# Minibinder design against a YybH family protein

The target was a YybH family protein from Actinomycetes.

Target sequence: MEPMERVQYFFDAVNRKDADAALSCYEATAVLDLGPDGGTATGTDEVRDALAAFLTMEMELAGERELRSADGQLALTSLEWKASGADGEGNPITLTGKSTEVLRRQADGDWLMVLDSPWWIG

Starting binder sequence: MTLRLGGASVTFPDSLYAELDKQSDESLRKLAKEYREDPDKIVVAVSILFLLAVRRARRRRRRR

A model of the two together, with the target as the first chain:
């Protein structure tokens, strides 16, 4: 699976509420940025816990971009996302952001995320 | 109500924002912790954390 295909697969897994599929997109030691003042989640257990909120939302993506390192071992992806959810009374809450991901080429030629920031590092 | 921080934003229902904006930072942290355990309110918990981040960023700018 190519780098942007991996990222799209991740968001598709989120939209179908498949936590295992979403988590499988990360290396075991990956670092996930939890947003402004949120710190980071490192490793499978912390990333699983952090994904819980995303799994309750409907995600729309646009503006996908990809850049690869010259040695073919790393990829940088970015995209704009819009997440739609609701409060406990059904009133809409909308979140938007720009994500940036670094993926690493695996021995079998697949790509996994090693760094993920759903909240554009600004 | 729409709050922005960096390249991210949250749009709240106006009545929800009014209720949350009255709360102290400590009360909001407690509420977010409680709400993240409830599947129906976990999106509200994320929105509260975003509000706290906006408040912190505004205090930093005023000190500078």
């Amino acid at each position: 699976m190519e780098p942007m295909e991996r990222v799209q697969y991740f968001f598709d897994a989120v939209n179908r509420k498949d936590a295992d599929a979403a988590l499988s997109c990360y290396e075991a030691t990956a670092v996930l940025d939890l947003g402004p003042d949120g710190g980071t989640a490192t490793g499978t257990d912390e990333v699983r816990d952090a994904l819980a909120a995303f799994l309750t939302m409907e995600m729309e993506l646009a503006g996908e971009r990809e850049l690869r390192s010259a040695d073919g071992q790393l990829a940088l992806t970015s995209l704009e996302w819009k997440a739609s959810g609701a409060d406990g009374e059904g009133n809409p809450i909308t979140l938007t952001g720009k994500s940036t991901e670094v993926l690493r080429r695996q021995a079998d030629g697949d790509w996994l995320m090693v760094l993920d920031s759903p909240w554009w590092i600004g | 109500m729409t709050l922005r921080l960096g390249g991210a934003s949250v749009t709240f229902p106006d009545s929800l924002y009014a209720e949350l904006d009255k709360q102290s930072d400590e009360s909001l942290r407690k509420l977010a912790k409680e709400y993240r355990e409830d599947p129906d309110k976990i999106v509200v918990a994320v929105s509260i954390l975003f509000l706290l981040a906006v408040r912190r960023a505004r205090r930093r700018r005023r000190r500078r």

All structures and binding effects described here were computed, and none was measured.

1. Replacing binder Thr11 with Gln, Pro13 with Tyr and Ser47 with Ile greatly reduced predicted binding. In the starting design, Thr11 had made a backbone hydrogen bond with target Thr94, Pro13 had rested against target Asn91, Pro92 and Ile93, and Ser47 had grazed that same isoleucine. The variant could not be placed reliably on the target, so its contacts offered no explanation. The starting sequence remained the working design.

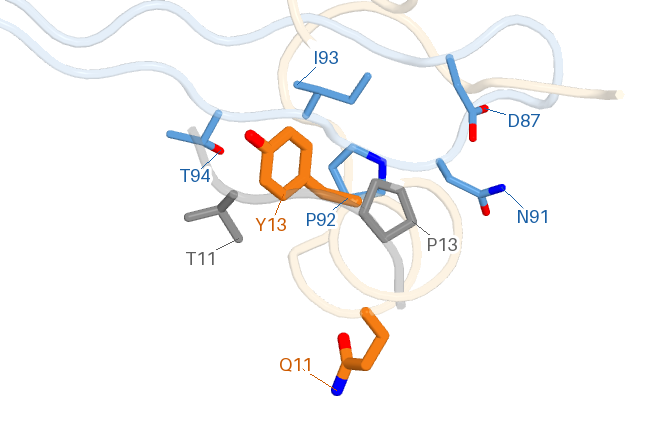
Binder Pro13 to Tyr and Thr11 to Gln are overlaid on the earlier pose near target Asn91, Pro92, Ile93 and Thr94, with old side chains gray, new ones orange and target residues blue. The close-ups each come from a single predicted structure, whose polar contacts are dashed; the discussion ignores those that don't recur across predictions.

2. The binder replacements Pro13 to His and Arg60 to Val were predicted to be about neutral and were not kept. Of the three target residues that the proline had covered, histidine retained only Asn91, while binder Ser9 gained a backbone hydrogen bond to target Thr96. Position 60 had no lasting target contact with either side chain. Some of the proline's packing therefore appeared dispensable.

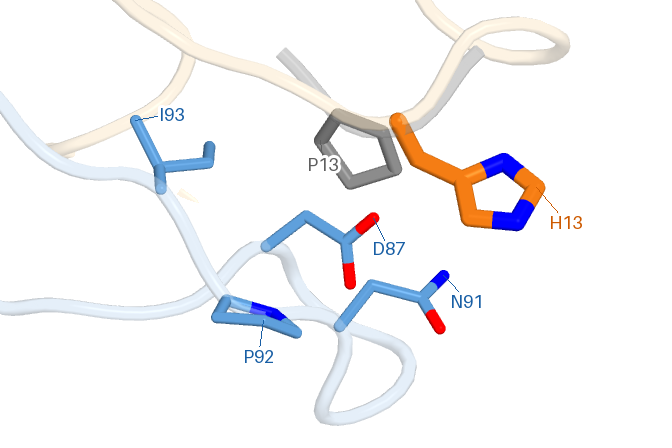
Binder Pro13 to His is shown with target Asp87, Asn91, Pro92 and Ile93.

3. With binder Leu16 to Ser and Val44 to Thr, computed binding went down. Leu16 had only brushed target Asp87 and Ile93, whereas serine formed a hydrogen bond to the aspartate. Position 44 traded packing against that aspartate for a hydrogen bond to the backbone of target Ala86, and binder Pro13 lost contact with target Ile93. The new bonds may not have repaid the cost of removing polar groups from water.

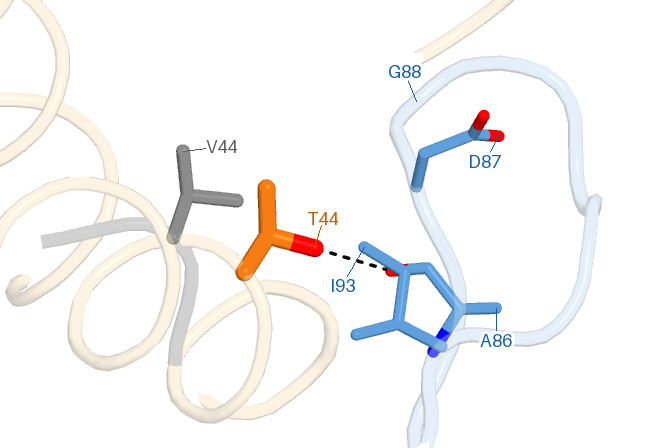
Binder Val44 to Thr is shown with target Ala86, Asp87, Gly88 and Ile93.

4. Leu5 to His in the binder's first strand, together with Ala53 to Gly in its third helix, greatly improved predicted binding. Histidine lay against target Pro36, as leucine had. The alanine had also pressed on that proline, but glycine only skimmed target Pro36 and Asp37, and binder Ile42 lost its packing with target Thr56. Removing the methyl group may have let the target loop settle more comfortably, although neither replacement was tested alone. This variant became the working design.

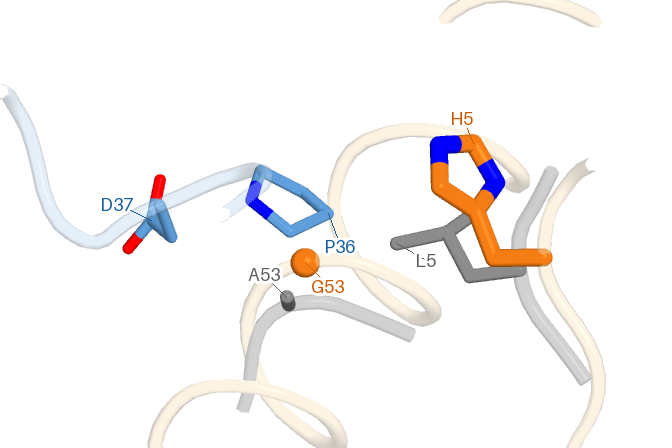
Binder Leu5 to His and Ala53 to Gly are shown beside target Pro36 and Asp37.

5. The modelled interface deteriorated sharply with binder Arg29 to Asp and Val43 to Phe. Reversing the charge at position 29, in the second helix, removed a salt bridge to target Asp37. Phenylalanine kept the valine's contacts with target Met57 and Ile93 and added Ala83, Ser84, Gly85 and Leu95. However, binder Pro13 parted from target Ile93, and binder Asp40 lost its backbone hydrogen bond with target Gly88. The ring may have wedged the surfaces apart, or the lost salt bridge may have mattered more.

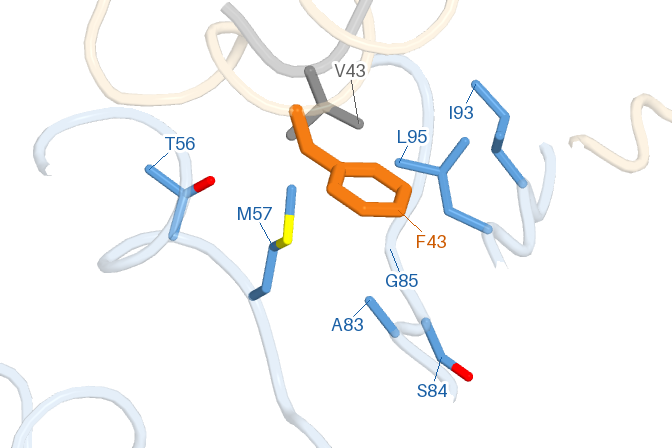
Binder Val43 to Phe is shown among target Met57, Ala83, Ser84, Gly85, Ile93 and Leu95.

6. Binder Gly7 to Leu, Ala8 to Tyr and Gly53 to Met were together predicted to be strongly deleterious. Leucine turned a light touch on target Lys98 into packing. Where alanine had met target Trp119, tyrosine also reached target Gly97 and Trp120 and hydrogen-bonded to the backbone of both tryptophans. Binder Val43 and Val46 gained contacts too. Methionine, however, settled against target Pro36 while binder His5 lost its place there, an exchange that may have outweighed the gains.

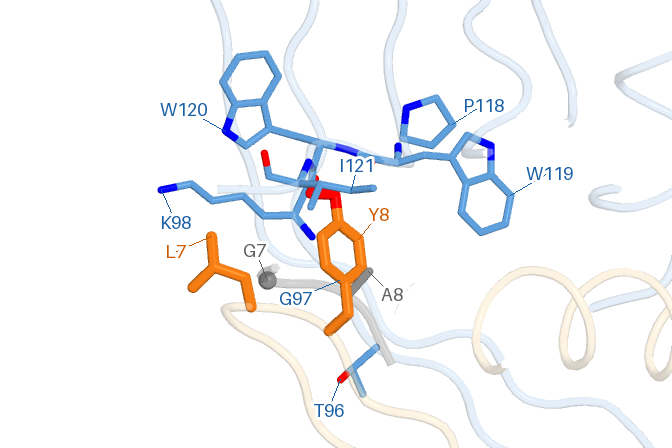
Binder Ala8 to Tyr and Gly7 to Leu are shown with target Gly97, Lys98, Trp119 and Trp120.

7. Changing binder Thr11 to Ser and Gly53 to Tyr sent computed binding steeply down. Serine preserved the backbone hydrogen bond with target Thr94. Tyrosine leaned on target Pro36, binder His5 again lost that contact, and binder Pro13 separated from target Pro92. The resemblance to the methionine variant suggested that a large residue at position 53 displaced the histidine, though the serine could also have contributed.

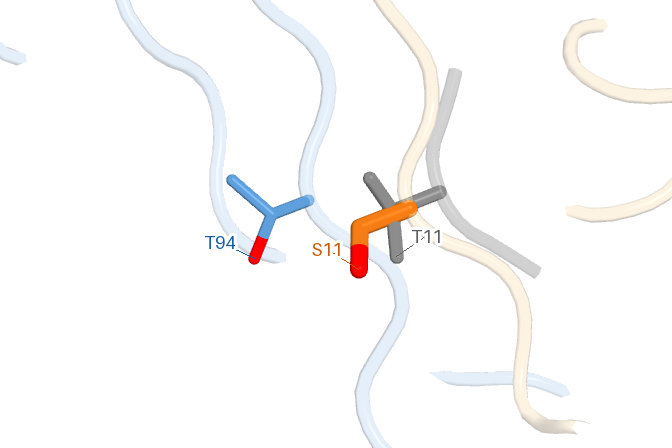
Binder Thr11 to Ser is shown opposite target Thr94.

8. For the variant combining binder Ser9 to Pro, Leu16 to Gln and Leu49 to Val, predicted binding was much reduced. No dependable bound arrangement emerged. The two leucines had made only glancing contacts, but Ser9 had tied the second strand to target Thr96 through hydrogen bonds, including one between the backbones. Proline lacks an amide hydrogen and fits poorly within paired strands, making it a plausible but unproven cause.

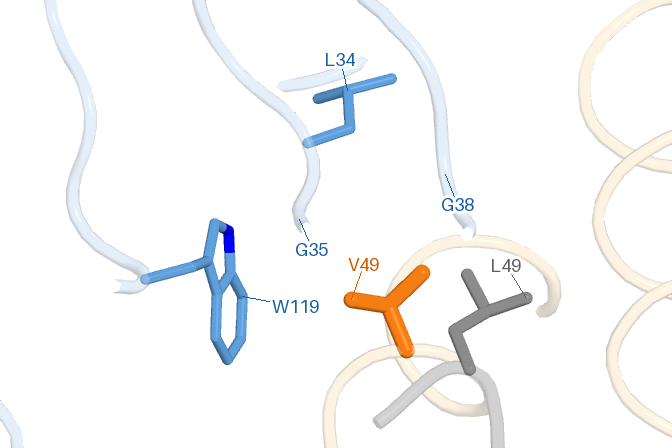
Binder Leu49 to Val is shown with target Leu34, Gly35, Gly38 and Trp119.

9. Binder Arg29 to Gly and Arg56 to Asn were predicted to be deleterious as a pair. Glycine gave up the salt bridge to target Asp37, while asparagine packed against and hydrogen-bonded to that aspartate, which Arg56 had scarcely reached in the working design. A neutral partner may have been a poor substitute for a charged one, and glycine could also have loosened the second helix.

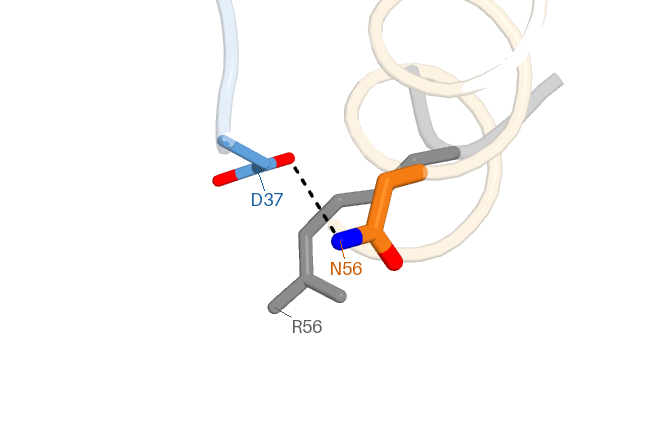
Binder Arg56 to Asn is shown beside target Asp37.

10. With Ala8 to Gly and Thr11 to Leu, both in the binder's second strand, the modelled interface deteriorated severely. Alanine had sat against target Trp119, and threonine had paired with the backbone of target Thr94. The variant's position on the target was too uncertain to assign new contacts. Glycine's flexibility and the loss of a strand-favoring threonine might both have weakened the strand.

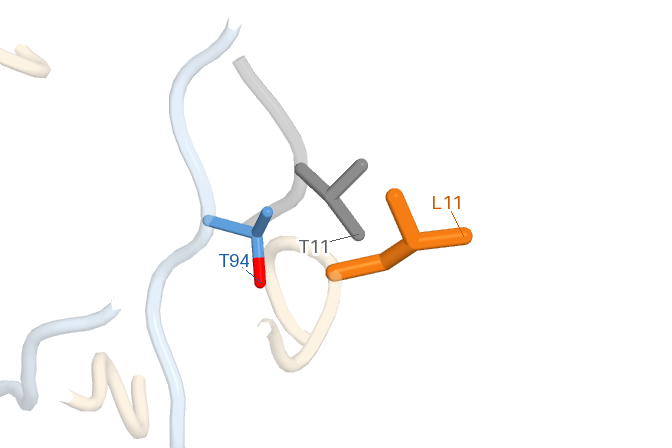
Binder Thr11 to Leu is overlaid on the earlier pose opposite target Thr94.

11. Binder His5 to Arg, Pro13 to Val and Phe50 to Gln brought a large drop in computed binding. The original residues had covered separate target patches: histidine at Pro36, proline from Asn91 through Ile93, and phenylalanine at Trp119. Polar glutamine would be expected to cover a tryptophan less well than an aromatic ring, but without a trustworthy model of the complex, the effects could not be traced.

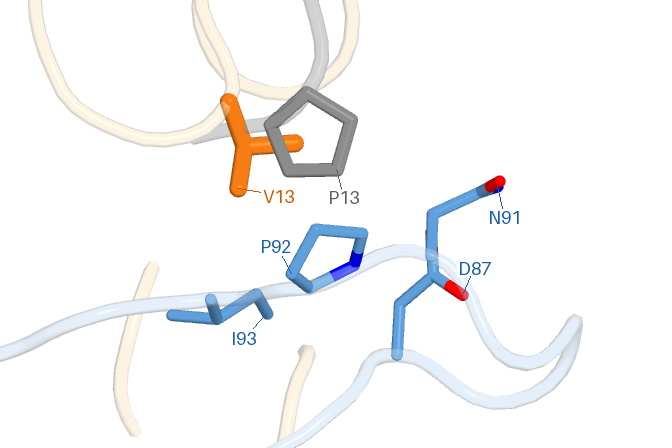
Binder Pro13 to Val is overlaid on the earlier pose near target Asp87, Asn91, Pro92 and Ile93.

12. Replacing binder Val43 with Ser, Leu52 with Phe and Arg56 with Tyr was predicted to be highly deleterious. Valine had nestled against target Met57 and Ile93, while leucine had rested on target Asp37 and arginine had just reached it. How this variant would sit on the target was unresolved. Serine probably suited the nonpolar patch poorly, although the two added rings could also have interfered.

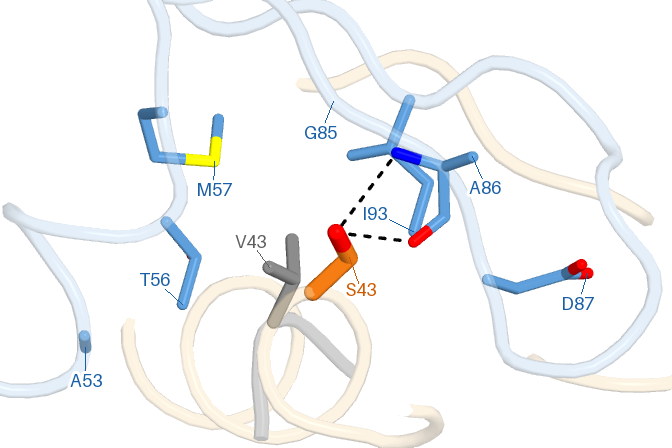
Binder Val43 to Ser is shown near target Thr56, Met57, Gly85 and Ile93.

13. After binder Lys41 to Arg, Val44 to Asn and Val46 to Leu, predicted binding was sharply reduced. Arginine reached target Gly88, where lysine had made no stable contact. Asparagine stayed against target Asp87 and added a hydrogen bond to the Gly88 backbone. Leucine firmed up the valine's faint contacts with target Ala53, Leu95 and Trp119 and added Phe54. Only the packing of binder Pro13 against target Pro92 disappeared, so the contacts did not explain such a large decline.

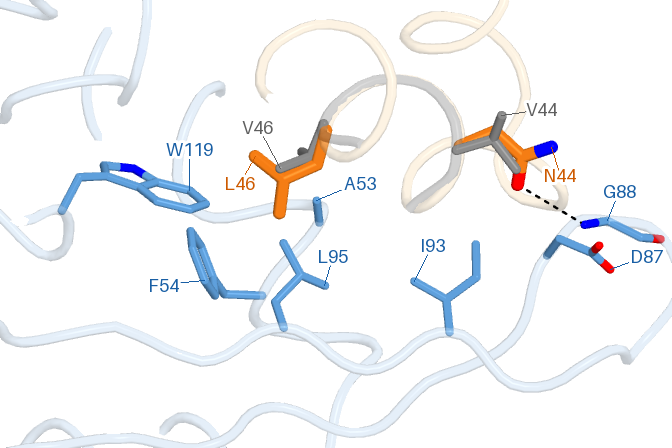
Binder Val46 to Leu and Val44 to Asn are shown with target Ala53, Phe54, Asp87, Gly88, Leu95 and Trp119.

14. Binder Ala8 to Lys and Gly53 to Lys made the modelled interface deteriorate greatly. Lys8 kept the contact with target Trp119 and added target Gly97, but binder Lys53 found no consistent partner. Binder His5, Pro13 and Ile42 lost their packing with target Pro36, Ile93 and Ala52, respectively. Methionine, tyrosine and lysine at position 53 had now all accompanied loss of the histidine contact, pointing to size as the likely shared problem.

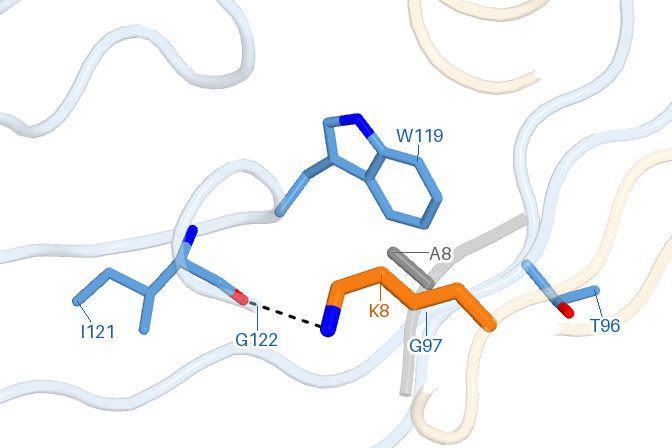
Binder Ala8 to Lys is shown with target Thr96, Gly97, Trp119 and Ile121.

15. With binder Thr11 to Glu, Lys41 to Trp and Ser47 to Val, computed binding went up. Glutamate maintained the backbone bond with target Thr94. Tryptophan gave a previously unengaged loop position contacts with target Gly88 and Glu89, and valine packed against target Ile93, which serine had only grazed. Binder Phe12 and Val46 gained packing with target Ile93 and Leu95, respectively, while binder Pro13 released target Pro92 and Ile93. Better nonpolar coverage probably helped, though no single replacement could be credited. All three were carried into the working design.

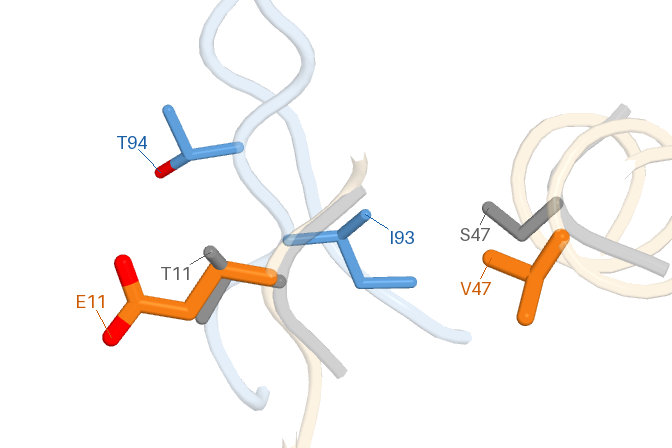
Binder Thr11 to Glu and Ser47 to Val are shown with target Ile93 and Thr94.

16. Binder Asp40 to Lys and Arg56 to Lys left predicted binding essentially unchanged. Position 40 kept its hydrogen bond with target Gly88, presumably because a bond between backbones could tolerate a reversal of side-chain charge. Binder Arg56 formed a salt bridge with target Asp37 in the updated working design, whereas lysine made only marginal contact, suggesting that this bridge was not essential. Neither replacement was adopted.

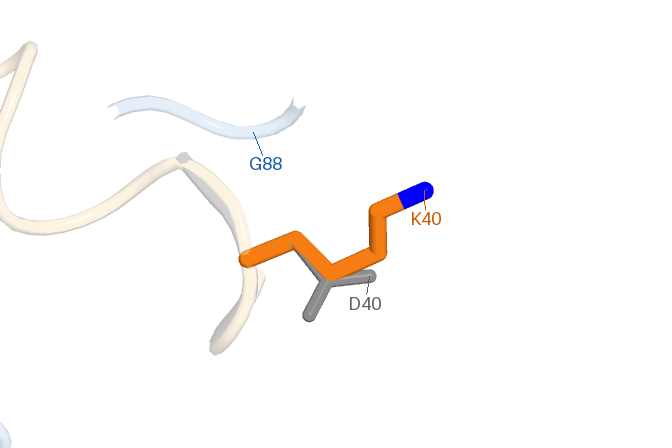
Binder Asp40 to Lys is shown beside target Gly88.

17. The combination of binder Met1 to His, Asp40 to Lys and Arg56 to Lys was predicted to be roughly neutral. Neither residue at position 1 engaged the target persistently. The lysines behaved as before, retaining the backbone bond with target Gly88 and forfeiting the salt bridge from position 56. Binder Val46 also lost its packing with target Leu95, at no evident net cost, and the working design stood.

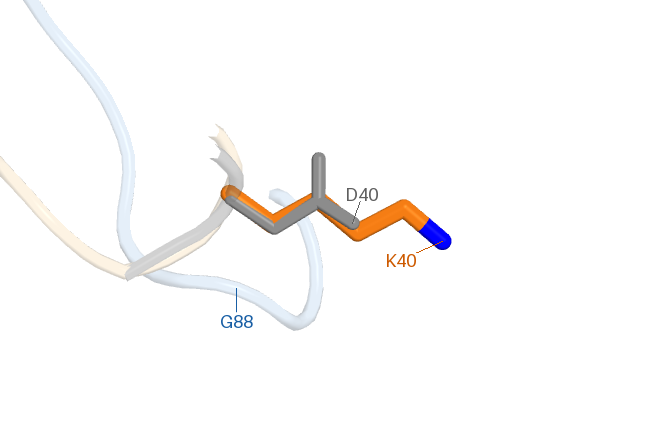
Target Gly88 is shown with the binder replacement Asp40 to Lys.

18. Computed binding held about level with binder Met1 to His, Ser27 to Ala and Asp40 to Lys. Positions 1 and 27 lacked sustained target contacts both before and after replacement. Lys40 preserved the backbone hydrogen bond with target Gly88 and also packed against it, but that addition brought no clear benefit. The variant was not carried forward.

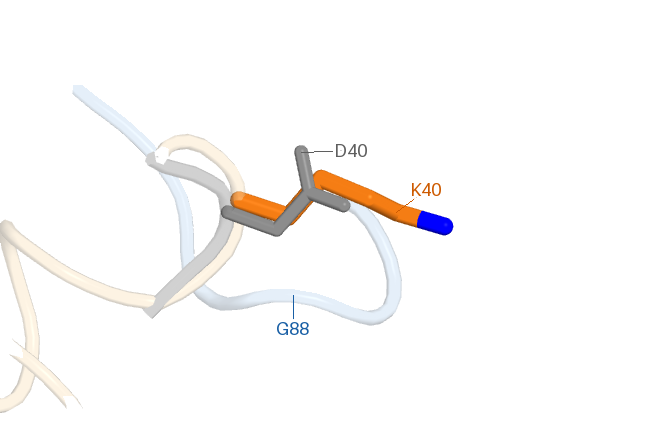
The binder replacement Asp40 to Lys is shown next to target Gly88.

The best design overall was variant 15, which carried Leu5 to His, Thr11 to Glu, Lys41 to Trp, Ser47 to Val and Ala53 to Gly. Its predicted binding was greatly improved over the start, and its interface was modelled with confidence.

Final binder sequence: MTLRHGGASVEFPDSLYAELDKQSDESLRKLAKEYREDPDWIVVAVVILFLLGVRRARRRRRRR

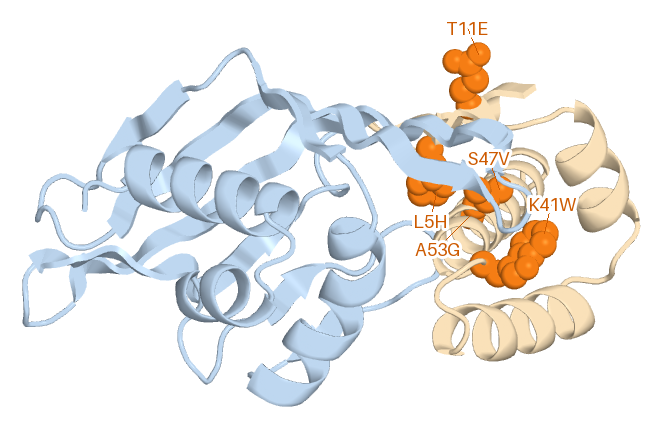
The whole final complex is shown with the target pale blue, the binder pale orange and the side chains that differ from the start as orange spheres.

The predictions favored a binder whose second strand paired with the target, with binder Ser9 and Glu11 bonding to the backbones of target Thr96 and Thr94. Nonpolar side chains surrounded this pairing. Binder Val10 and Val46 covered target Leu95, binder Phe12, Val43 and Val47 covered target Ile93, and binder Val46 and Phe50 met target Trp119. Binder Ile42 lay against target Ala52 and Ala53. Along the target stretch from Asp87 through Glu89, the preferred binder offered a compact Val44, a backbone hydrogen bond from position 40 and the broad ring of Trp41.

At target Pro36 and Asp37, the models favored binder His5 against the proline, glycine at binder position 53, and binder Leu52 and a positively charged Arg29 beside the aspartate. The salt bridge from binder Arg56 appeared more dispensable, and binder positions 1, 27, 40 and 60 tolerated the replacements tried.

The predictions disfavored variants with a large side chain at binder position 53, proline or glycine introduced into the pairing strand, loss of Arg29, or larger or more polar residues in place of the valines at 43, 44 and 46. Because these replacements came in groups, each preference remained an inference. Extra contacts alone were a poor guide to computed binding, which was best with compact nonpolar packing along the target strand and room left around target Pro36.